The target is a four helix bundle protein from Bacteroidota.

Target sequence: MKIDRPYEQLPVWKNLMEFVKMIYMVTSTFPPDEKEGITRKLRNSVTDIPVFIASGVSSRISIDSKPFLQQASSALMQTETLLLISMHLSIIQASEFESFQNQILVLNDELQQLIIRIDRKFN

Starting nanobody, numbered sequentially along the chain: QVQLQESGGGLVQAGGSLRLSCAASGTLTSNADMGWYRQAPGKEREFVAAILYVGLPVYADSVKGRFTISRDNAKNTVYLQMNSLKPEDTAVYYCAVDDQDPVTREITRYWGQGTQVTVSS

Here is the predicted structure of the unmutated complex.
């Protein structure tokens, strides 16, 4: 029986789970030569995002949650950079990159708003 | 204009419990965080706990595990259950609301008048 964690109710969490799925789907079509290259890097960076969120909010949130949420934001930007590289290598099309970038803008905004709200409580 | 009405303060023996309530009247956006701050004599006001508009609680380290924040969205009321109270918890407790305009992103903070909590040893 699945136990629901509080952070699973965050809008950023729901959008992020879909985004992770989409990265796995698109990277399944990447050249086999990239299995240990960009494919691995993308899958590592995109899965780090929810892992850092969970680490930051797995217990009751405090000011100590902020560095973990900042690490999640950093992993999101790493994912964007790897997607940009994939576009410049012609592994994905510009329209695919733009679609992912639009999702990343929404995810990053949601992460930054959460960080700001936590920070404002303590400052 | 938002007005905050606190209740539930009082005198309690160390180890005891109190439950604070704060009802907000007026119009809040759907992006309002509700919470509690406290100020002991001779000290600066400090954060205690808040519940974010997404339902996620935030706690100061000094109260984590002893205090529980909850919210009734239908009543625009936030509750602070304070257990295992210590003399160090003695303070005036202030309700606070951070109400964000979802379009402009501007946050307005509203304060209650405060309620005294005294924990005797």
């Amino acid at each position: 029986m699945k136990i629901d964690r509080p952070y699973e109710q965050l809008p950023v969490w729901k959008n992020l789970m879909e985004f992770v799925k989409m990265i796995y789907m698109v990277t399944s079509t990447f050249p086999p030569d990239e299995k240990e290259g960009i494919t691995r890097k993308l899958r590592n960076s995109v899965t780090d995002i929810p892992v850092f969120i969970a680490s930051g909010v797995s217990s009751r949130i405090s000011i100590d949650s902020k560095p973990f949420l900042q690490q999640a934001s950093s992993a999101l930007m790493q994912t964007e950079t790897l997607l940009l590289i994939s576009m410049h290598l012609s592994i994905i099309q510009a329209s695919e990159f733009e679609s992912f970038q639009n999702q990343i803008l929404v995810l990053n905004d949601e992460l930054q708003q959460l960080i700001i709200r936590i920070d404002r409580k303590f400052n | 204009q938002v007005q905050l009405q606190e209740s539930g303060g009082g005198l309690v023996q160390a180890g005891g419990s109190l439950r604070l309530s704060c009802a907000a009247s007026g119009t809040l956006t759907s992006n309002a965080d509700m919470g509690w701050y406290r100020q002991a004599p001779g000290k600066e006001r400090e954060f205690v706990a808040a519940i974010l508009y997404v339902g996620l609680p935030v706690y100061a380290d000094s109260v984590k595990g002893r205090f529980t924040i909850s919210r009734d969205n239908a009543k625009n009321t936030v509750y602070l259950q304070m257990n295992s109270l210590k003399p160090e918890d003695t303070a005036v407790y202030y309700c606070a609301v951070d109400d964000q305009d979802p379009v402009t992103r501007e946050i307005t903070r509203y304060w209650g008048q405060g309620t005294q909590v005294t924990v005797s040893s």

All structures and binding effects here are model predictions, and experiments might show something different.

## Step 1

Problem: Rate L52→W and P57→Y in the binder's CDR2, with I107→E in CDR3, as positive, negative, or null for predicted affinity.

Solution: Strongly negative, most likely. W52 presses against target I61, L114, R117 and I118, where leucine only grazed the surface. Y57 adds a backbone hydrogen bond to target I61, and E107 adds a salt bridge to the existing packing on target R120. However, binder Y37 and A50 lose contacts with target K121, and binder V54 leaves target P11. The added bulk may displace its neighbors.

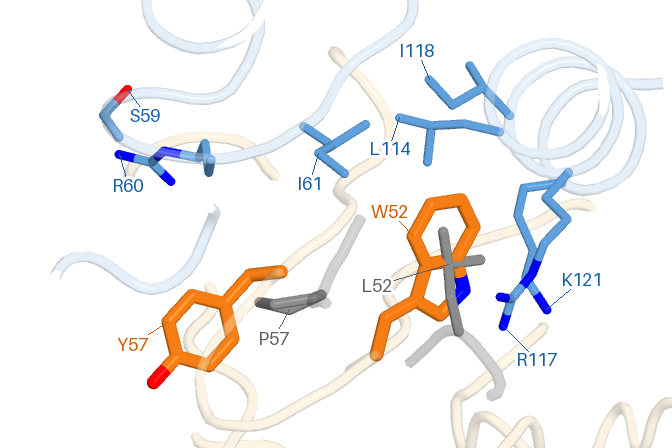
L52→W and P57→Y near target I61, L114, R117 and I118, with old side chains gray, new ones orange and target residues blue. In every panel, a dashed line is a polar contact in that particular model; only those that persist from model to model count as bonds in the text.

## Step 2

Problem: Does combining P57→L in CDR2 with D98→Y and Q100→D in CDR3 weaken the modelled interaction?

Solution: Yes, it is predicted to weaken greatly. Position 98 gives up its salt bridge to target K121 and rests against target R120. Position 100 trades hydrogen bonds for salt bridges to target R117 and R120, and L57 bonds to target I61 through the backbone. The new charge pairs may be poor compensation for the lost one.

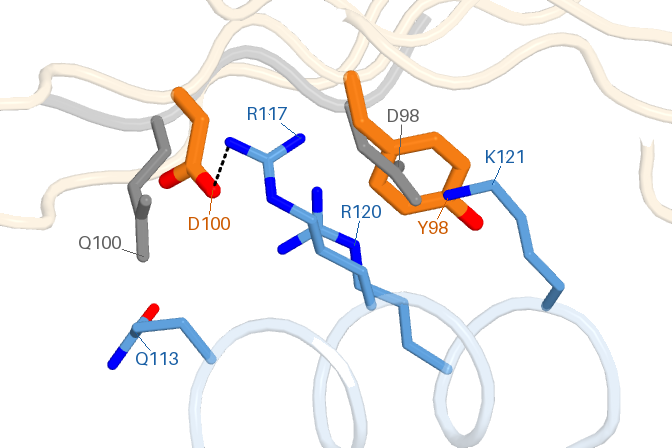
Q100→D and D98→Y beside target Q113, R117, R120 and K121.

## Step 3

Problem: In what direction, if any, would D98→S and R109→L in CDR3 move predicted binding?

Solution: Far downward, with no reliable pose predicted. Binder D98 had paired with target K121, while binder R109 hydrogen-bonded to the backbone of target R120. Serine lacks the charge and leucine the side-chain donor, which may outweigh any relief of repulsion between the arginines.

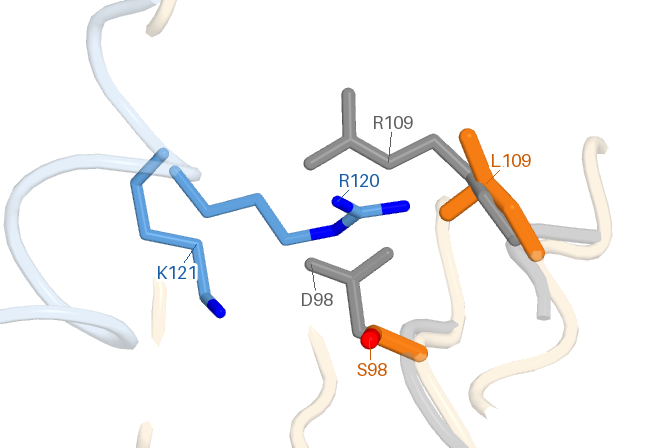
D98→S and R109→L laid onto the earlier pose, near target R120 and K121.

## Step 4

Problem: Rate P57→A in CDR2 and I107→L in CDR3 as positive, negative, or null for predicted affinity.

Solution: Positive, most likely, and this becomes the running best. Isoleucine lay against target R120, and leucine reaches target R117 too. Branching farther from the backbone may fit the hydrocarbon stems of these arginines better. A57, like proline, only brushes target I61, and binder V54 loses target P11. Alanine could also relax the loop, so neither substitution earns sole credit.

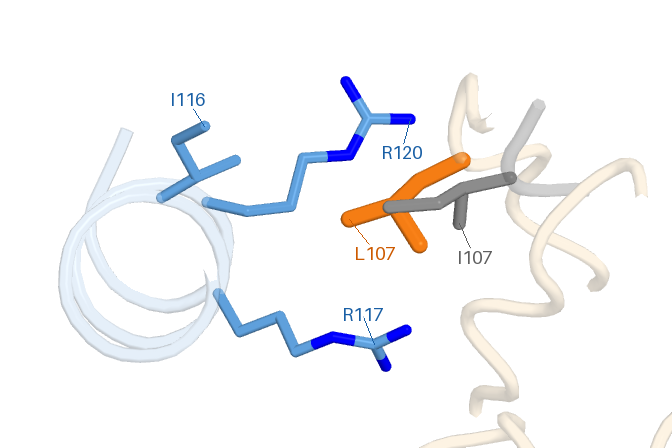
I107→L beside target I116, R117 and R120.

## Step 5

Problem: Do L52→R and V54→I in CDR2, with L107→Q in CDR3, weaken the modelled interaction?

Solution: Yes, the predicted loss is large, and the binder cannot be placed with confidence. L52 sat lightly beside target R117 and K121, where an arginine would probably be repelled. Glutamine makes the contact with target R117 and R120 more polar, and isoleucine enlarges a side chain that lay against target L10.

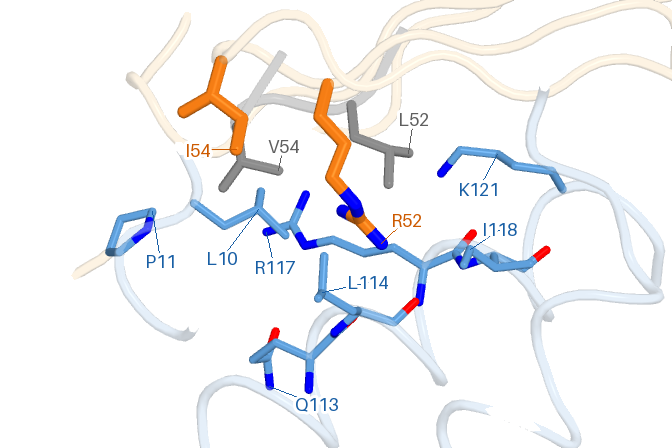
L52→R and V54→I laid onto the earlier pose, near target L10, R117 and K121.

## Step 6

Problem: Which way, if any, would V58→Y and Y59→F in CDR2, with R109→Y in CDR3, move predicted binding?

Solution: Sharply downward. Y58 extends valine's contacts with target I61 and F122 to S62 and I118, and Y109 keeps the hydrogen bond to target R120. But F59 loses tyrosine's packing on target R60 and backbone bond to target I61, while binder D33 stops packing against target R117. The new rings may unsettle the surrounding fit.

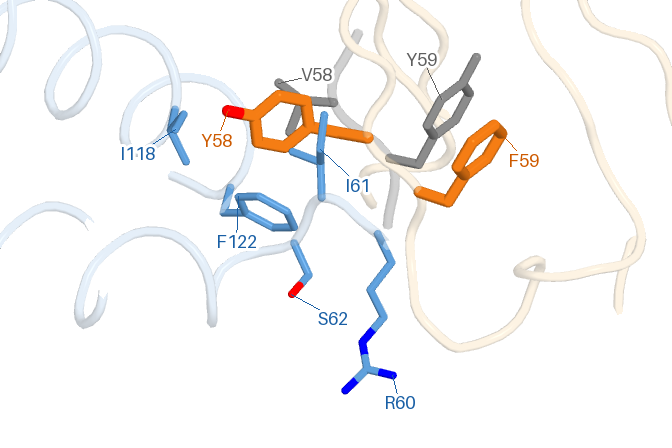
V58→Y and Y59→F beside target R60, I61, I118 and F122.

## Step 7

Problem: Rate L52→Y in CDR2, with Q100→L and L107→W in CDR3, as positive, negative, or null for predicted affinity.

Solution: Very negative, most likely. Y52 and W107 touch more of the target than the leucines did, but L100 cannot make glutamine's hydrogen bonds to target Q113 and R117. Binder Y37, V54 and Y59 also lose contacts. As in step 1, a ring at position 52 may gain surface at its neighbors' expense.

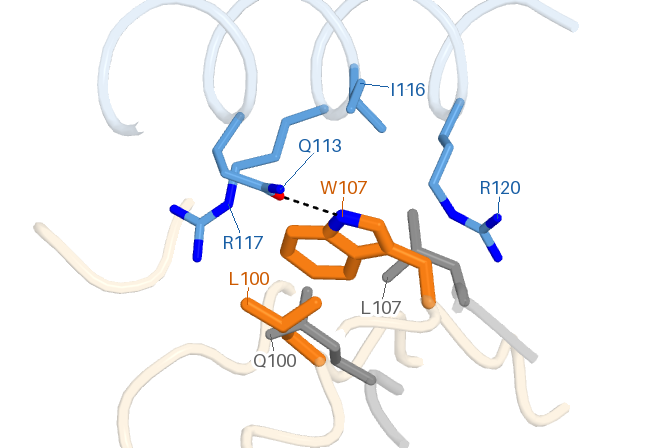
L107→W and Q100→L beside target Q113, I116, R117 and R120.

## Step 8

Problem: Do D33→G in CDR1 and R105→Y in CDR3 weaken the modelled interaction?

Solution: Yes, severely, and no dependable pose is predicted. Binder D33 formed salt bridges with target R117 and K121, as binder R105 did with target D109. Both replacements are neutral, so lost charge pairing along this helix is a plausible cause.

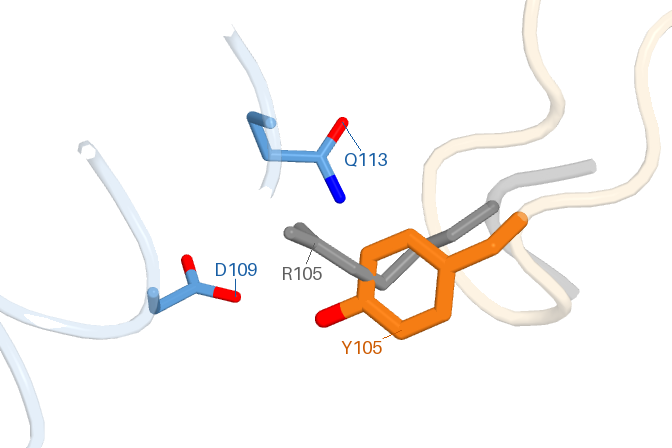
R105→Y laid onto the earlier pose, near target D109 and Q113.

## Step 9

Problem: In what direction, if any, would Y53→S and L56→V in CDR2, with D98→Q in CDR3, move predicted binding?

Solution: Steeply downward, leaving the pose uncertain. Binder Y53 rested on target R117, and binder L56 on target P6, L10 and I61. Shorter side chains probably fall short of those surfaces. Glutamine also removes the charge that paired with target R120 and K121 in the running best.

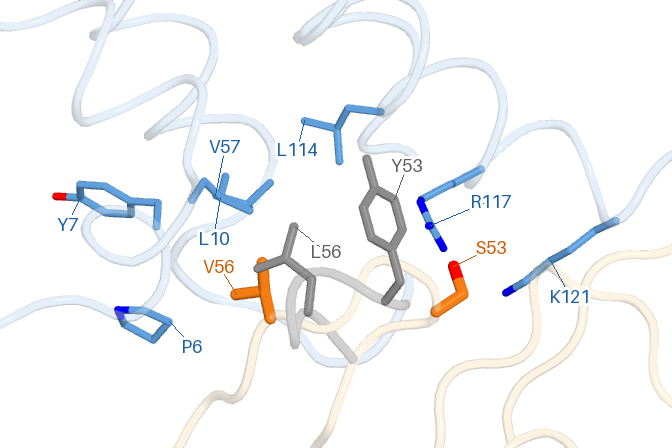
L56→V and Y53→S with target P6, L10 and R117.

## Step 10

Problem: Rate D33→G in CDR1, with V58→I and Y59→I in CDR2, as positive, negative, or null for predicted affinity.

Solution: Strongly negative, most likely, and no convincing complex emerges. Glycine again removes the salt bridges to target R117 and K121. The isoleucines may also disturb the former packing on target R60, I61 and F122, but their share cannot be separated.

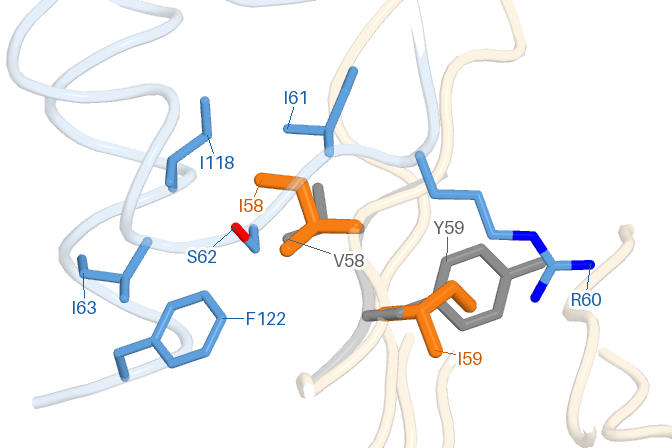
V58→I and Y59→I laid onto the earlier pose, near target R60, I61 and F122.

## Step 11

Problem: Do Y53→H and V54→I in CDR2 weaken the modelled interaction?

Solution: Yes, it is predicted to be much weaker, and the binder docks differently. Position 53 leaves target R117 to lie against target R60, hydrogen-bonding with target S59 and K121. Position 54 leaves target L10 and only skims the helix around target L114. These contacts describe the new pose without explaining why such modest substitutions produce it.

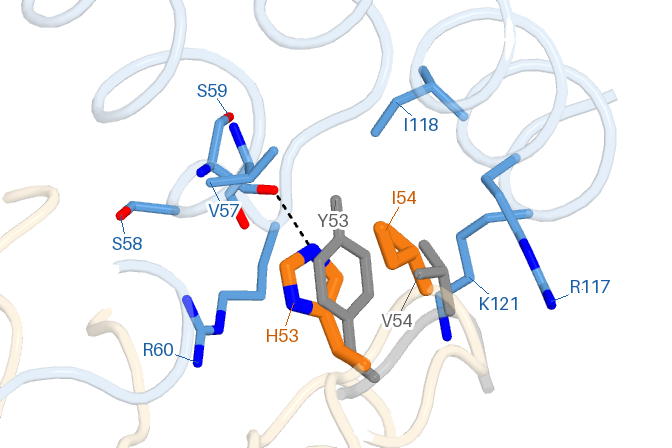
Y53→H and V54→I near target S59, R60, R117 and K121, with the old binder laid onto the new pose.

## Step 12

Problem: Which way, if any, would Y53→W and V54→M in CDR2, with Q100→Y in CDR3, move predicted binding?

Solution: Upward, and all three join the running best. W53 keeps tyrosine's contact with target R117 and reaches target P11, while position 54 shifts from target L10 to P11. Y100 packs against target Q113 and R117 in place of glutamine's hydrogen bonds, and binder L107 gains target I116. Broad rings suit proline and the flat end of arginine, which may explain the joint gain.

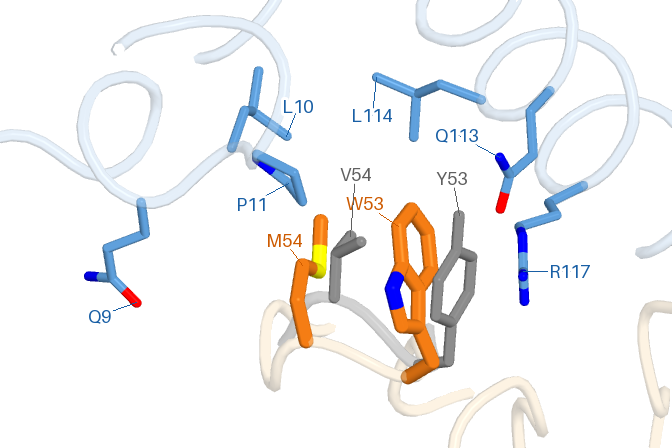
Y53→W and V54→M beside target L10, P11 and R117.

## Step 13

Problem: Rate D33→S in CDR1 and R109→S in CDR3 as positive, negative, or null for predicted affinity.

Solution: Very negative, most likely, with no trustworthy pose. Serine is polar but cannot replace aspartate's salt bridges to target R117 and K121. At position 109, it is probably too short to reach the backbone of target R120 as arginine did.

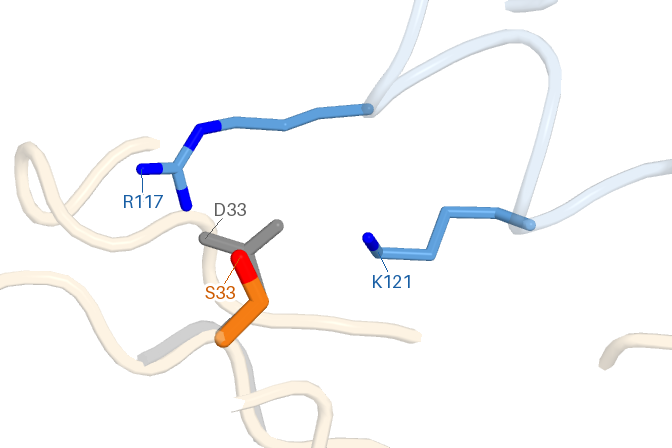
D33→S laid onto the earlier pose, near target R117 and K121.

## Step 14

Problem: Do L28→I in CDR1 and V58→L in CDR2 weaken the modelled interaction?

Solution: No, it is predicted to tighten, and both enter the running best. Position 58 keeps target I61 and exchanges target F122 for S62 and I118, suggesting that leucine's extra reach suits the space between loop and helix. Position 28 makes no lasting target contact before or after, though an indirect contribution remains possible.

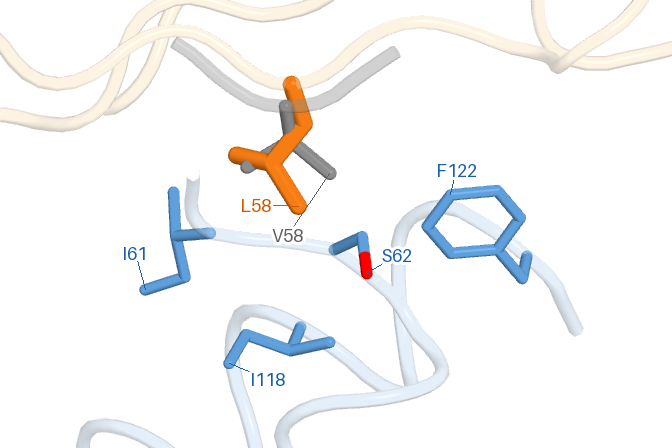
V58→L beside target I61, S62, I118 and F122.

## Step 15

Problem: In what direction, if any, would D33→M in CDR1 and L56→I in CDR2 move predicted binding?

Solution: Far downward, and the pose is unresolved. Methionine offers packing but no charge for target R117 and K121. Isoleucine stays hydrophobic, yet its shape may fit target P6, Q9, L10 and I61 less well than leucine's did.

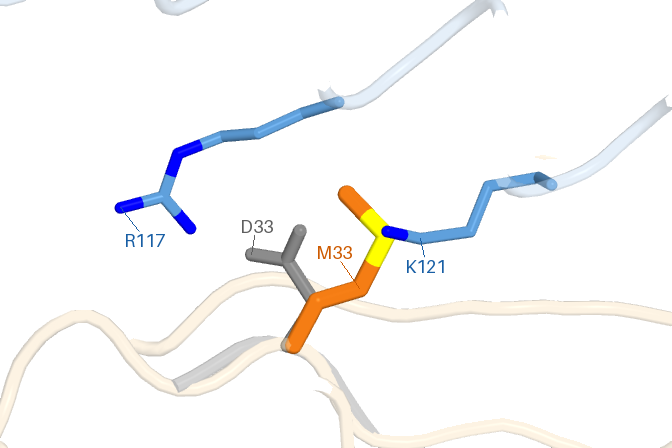
D33→M laid onto the earlier pose, near target R117 and K121.

## Step 16

Problem: Rate L52→W in CDR2 and R109→I in CDR3 as positive, negative, or null for predicted affinity.

Solution: Strongly negative, most likely. W52 adds target L114, R117 and I118 to leucine's contact with target I61, but I109 loses the hydrogen bond to target R120. Despite some gains elsewhere, binder L58 slips off target S62 and I118, and binder Y37 loses its bond to target K121, as in step 1. Crowding by tryptophan is again plausible.

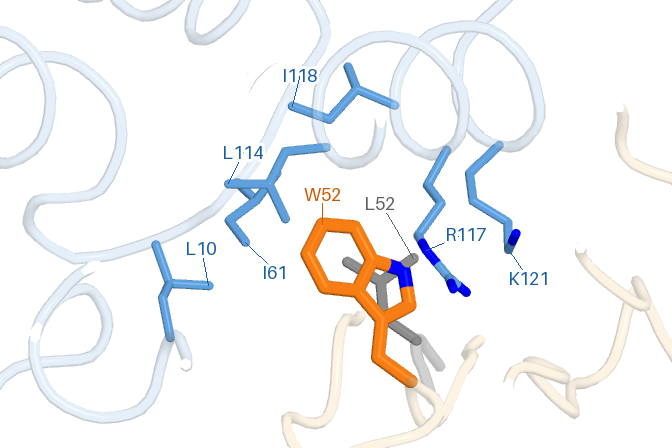
L52→W beside target I61, L114, R117 and I118.

## Step 17

Problem: Do W53→R and L58→F in CDR2, with Y100→G in CDR3, weaken the modelled interaction?

Solution: Yes, a large loss is predicted, and the pose shifts. R53 keeps none of tryptophan's contacts, perhaps repelled by target R117, and G100 has no ring to lay against target Q113 and R117. F58 reaches target K121 and F122, but binder D33 loses its packing and binder Y37 its hydrogen bond.

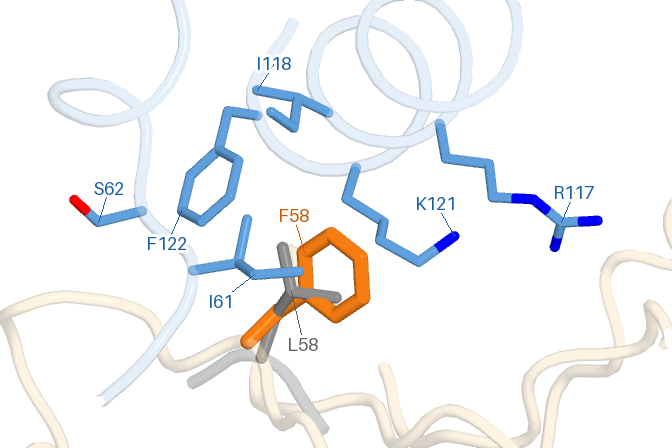
L58→F beside target I61, I118, K121 and F122.

## What the target wants

The overall best is the design from step 14, predicted to be far better than the start. It carries L28→I, Y53→W, V54→M, P57→A, V58→L, Q100→Y and I107→L.

Final sequence: QVQLQESGGGLVQAGGSLRLSCAASGTITSNADMGWYRQAPGKEREFVAAILWMGLALYADSVKGRFTISRDNAKNTVYLQMNSLKPEDTAVYYCAVDDYDPVTRELTRYWGQGTQVTVSS

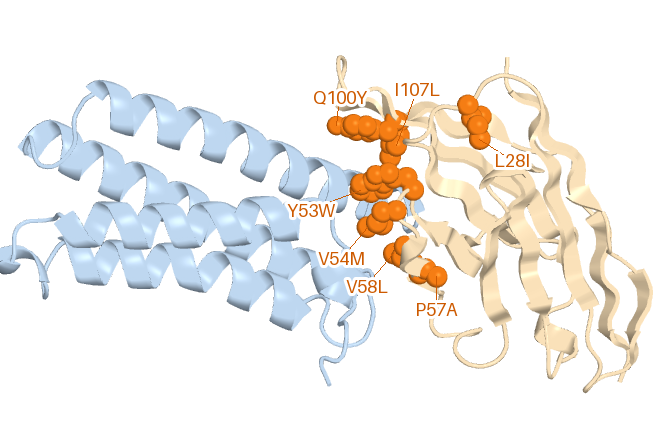
The final complex, with the target pale blue, the binder pale orange and side chains that differ from the start as orange spheres.

Because every step combines substitutions, preferences at single positions are inferences. The predictions favor acids at binder positions 33 and 98, facing the basic patch around target R117 and K121. Around them, they favor aromatic W53 and Y100 and aliphatic L107 against target R117, with binder W53 and M54 covering target P11. Leucines at binder positions 52, 56 and 58 suit the hydrophobic surface around target I61.

The favored design also keeps binder R105 paired with target D109, and binder R109 bonded to the backbone of target R120 despite their like charges. Framework Y37 and F47, never substituted, rest against target K121.

The predictions argue against neutralizing binder D33 or D98, replacing R109, putting arginine at 52 or 53, or placing rings at 52 or 58, where added contacts repeatedly come with the loss of existing ones.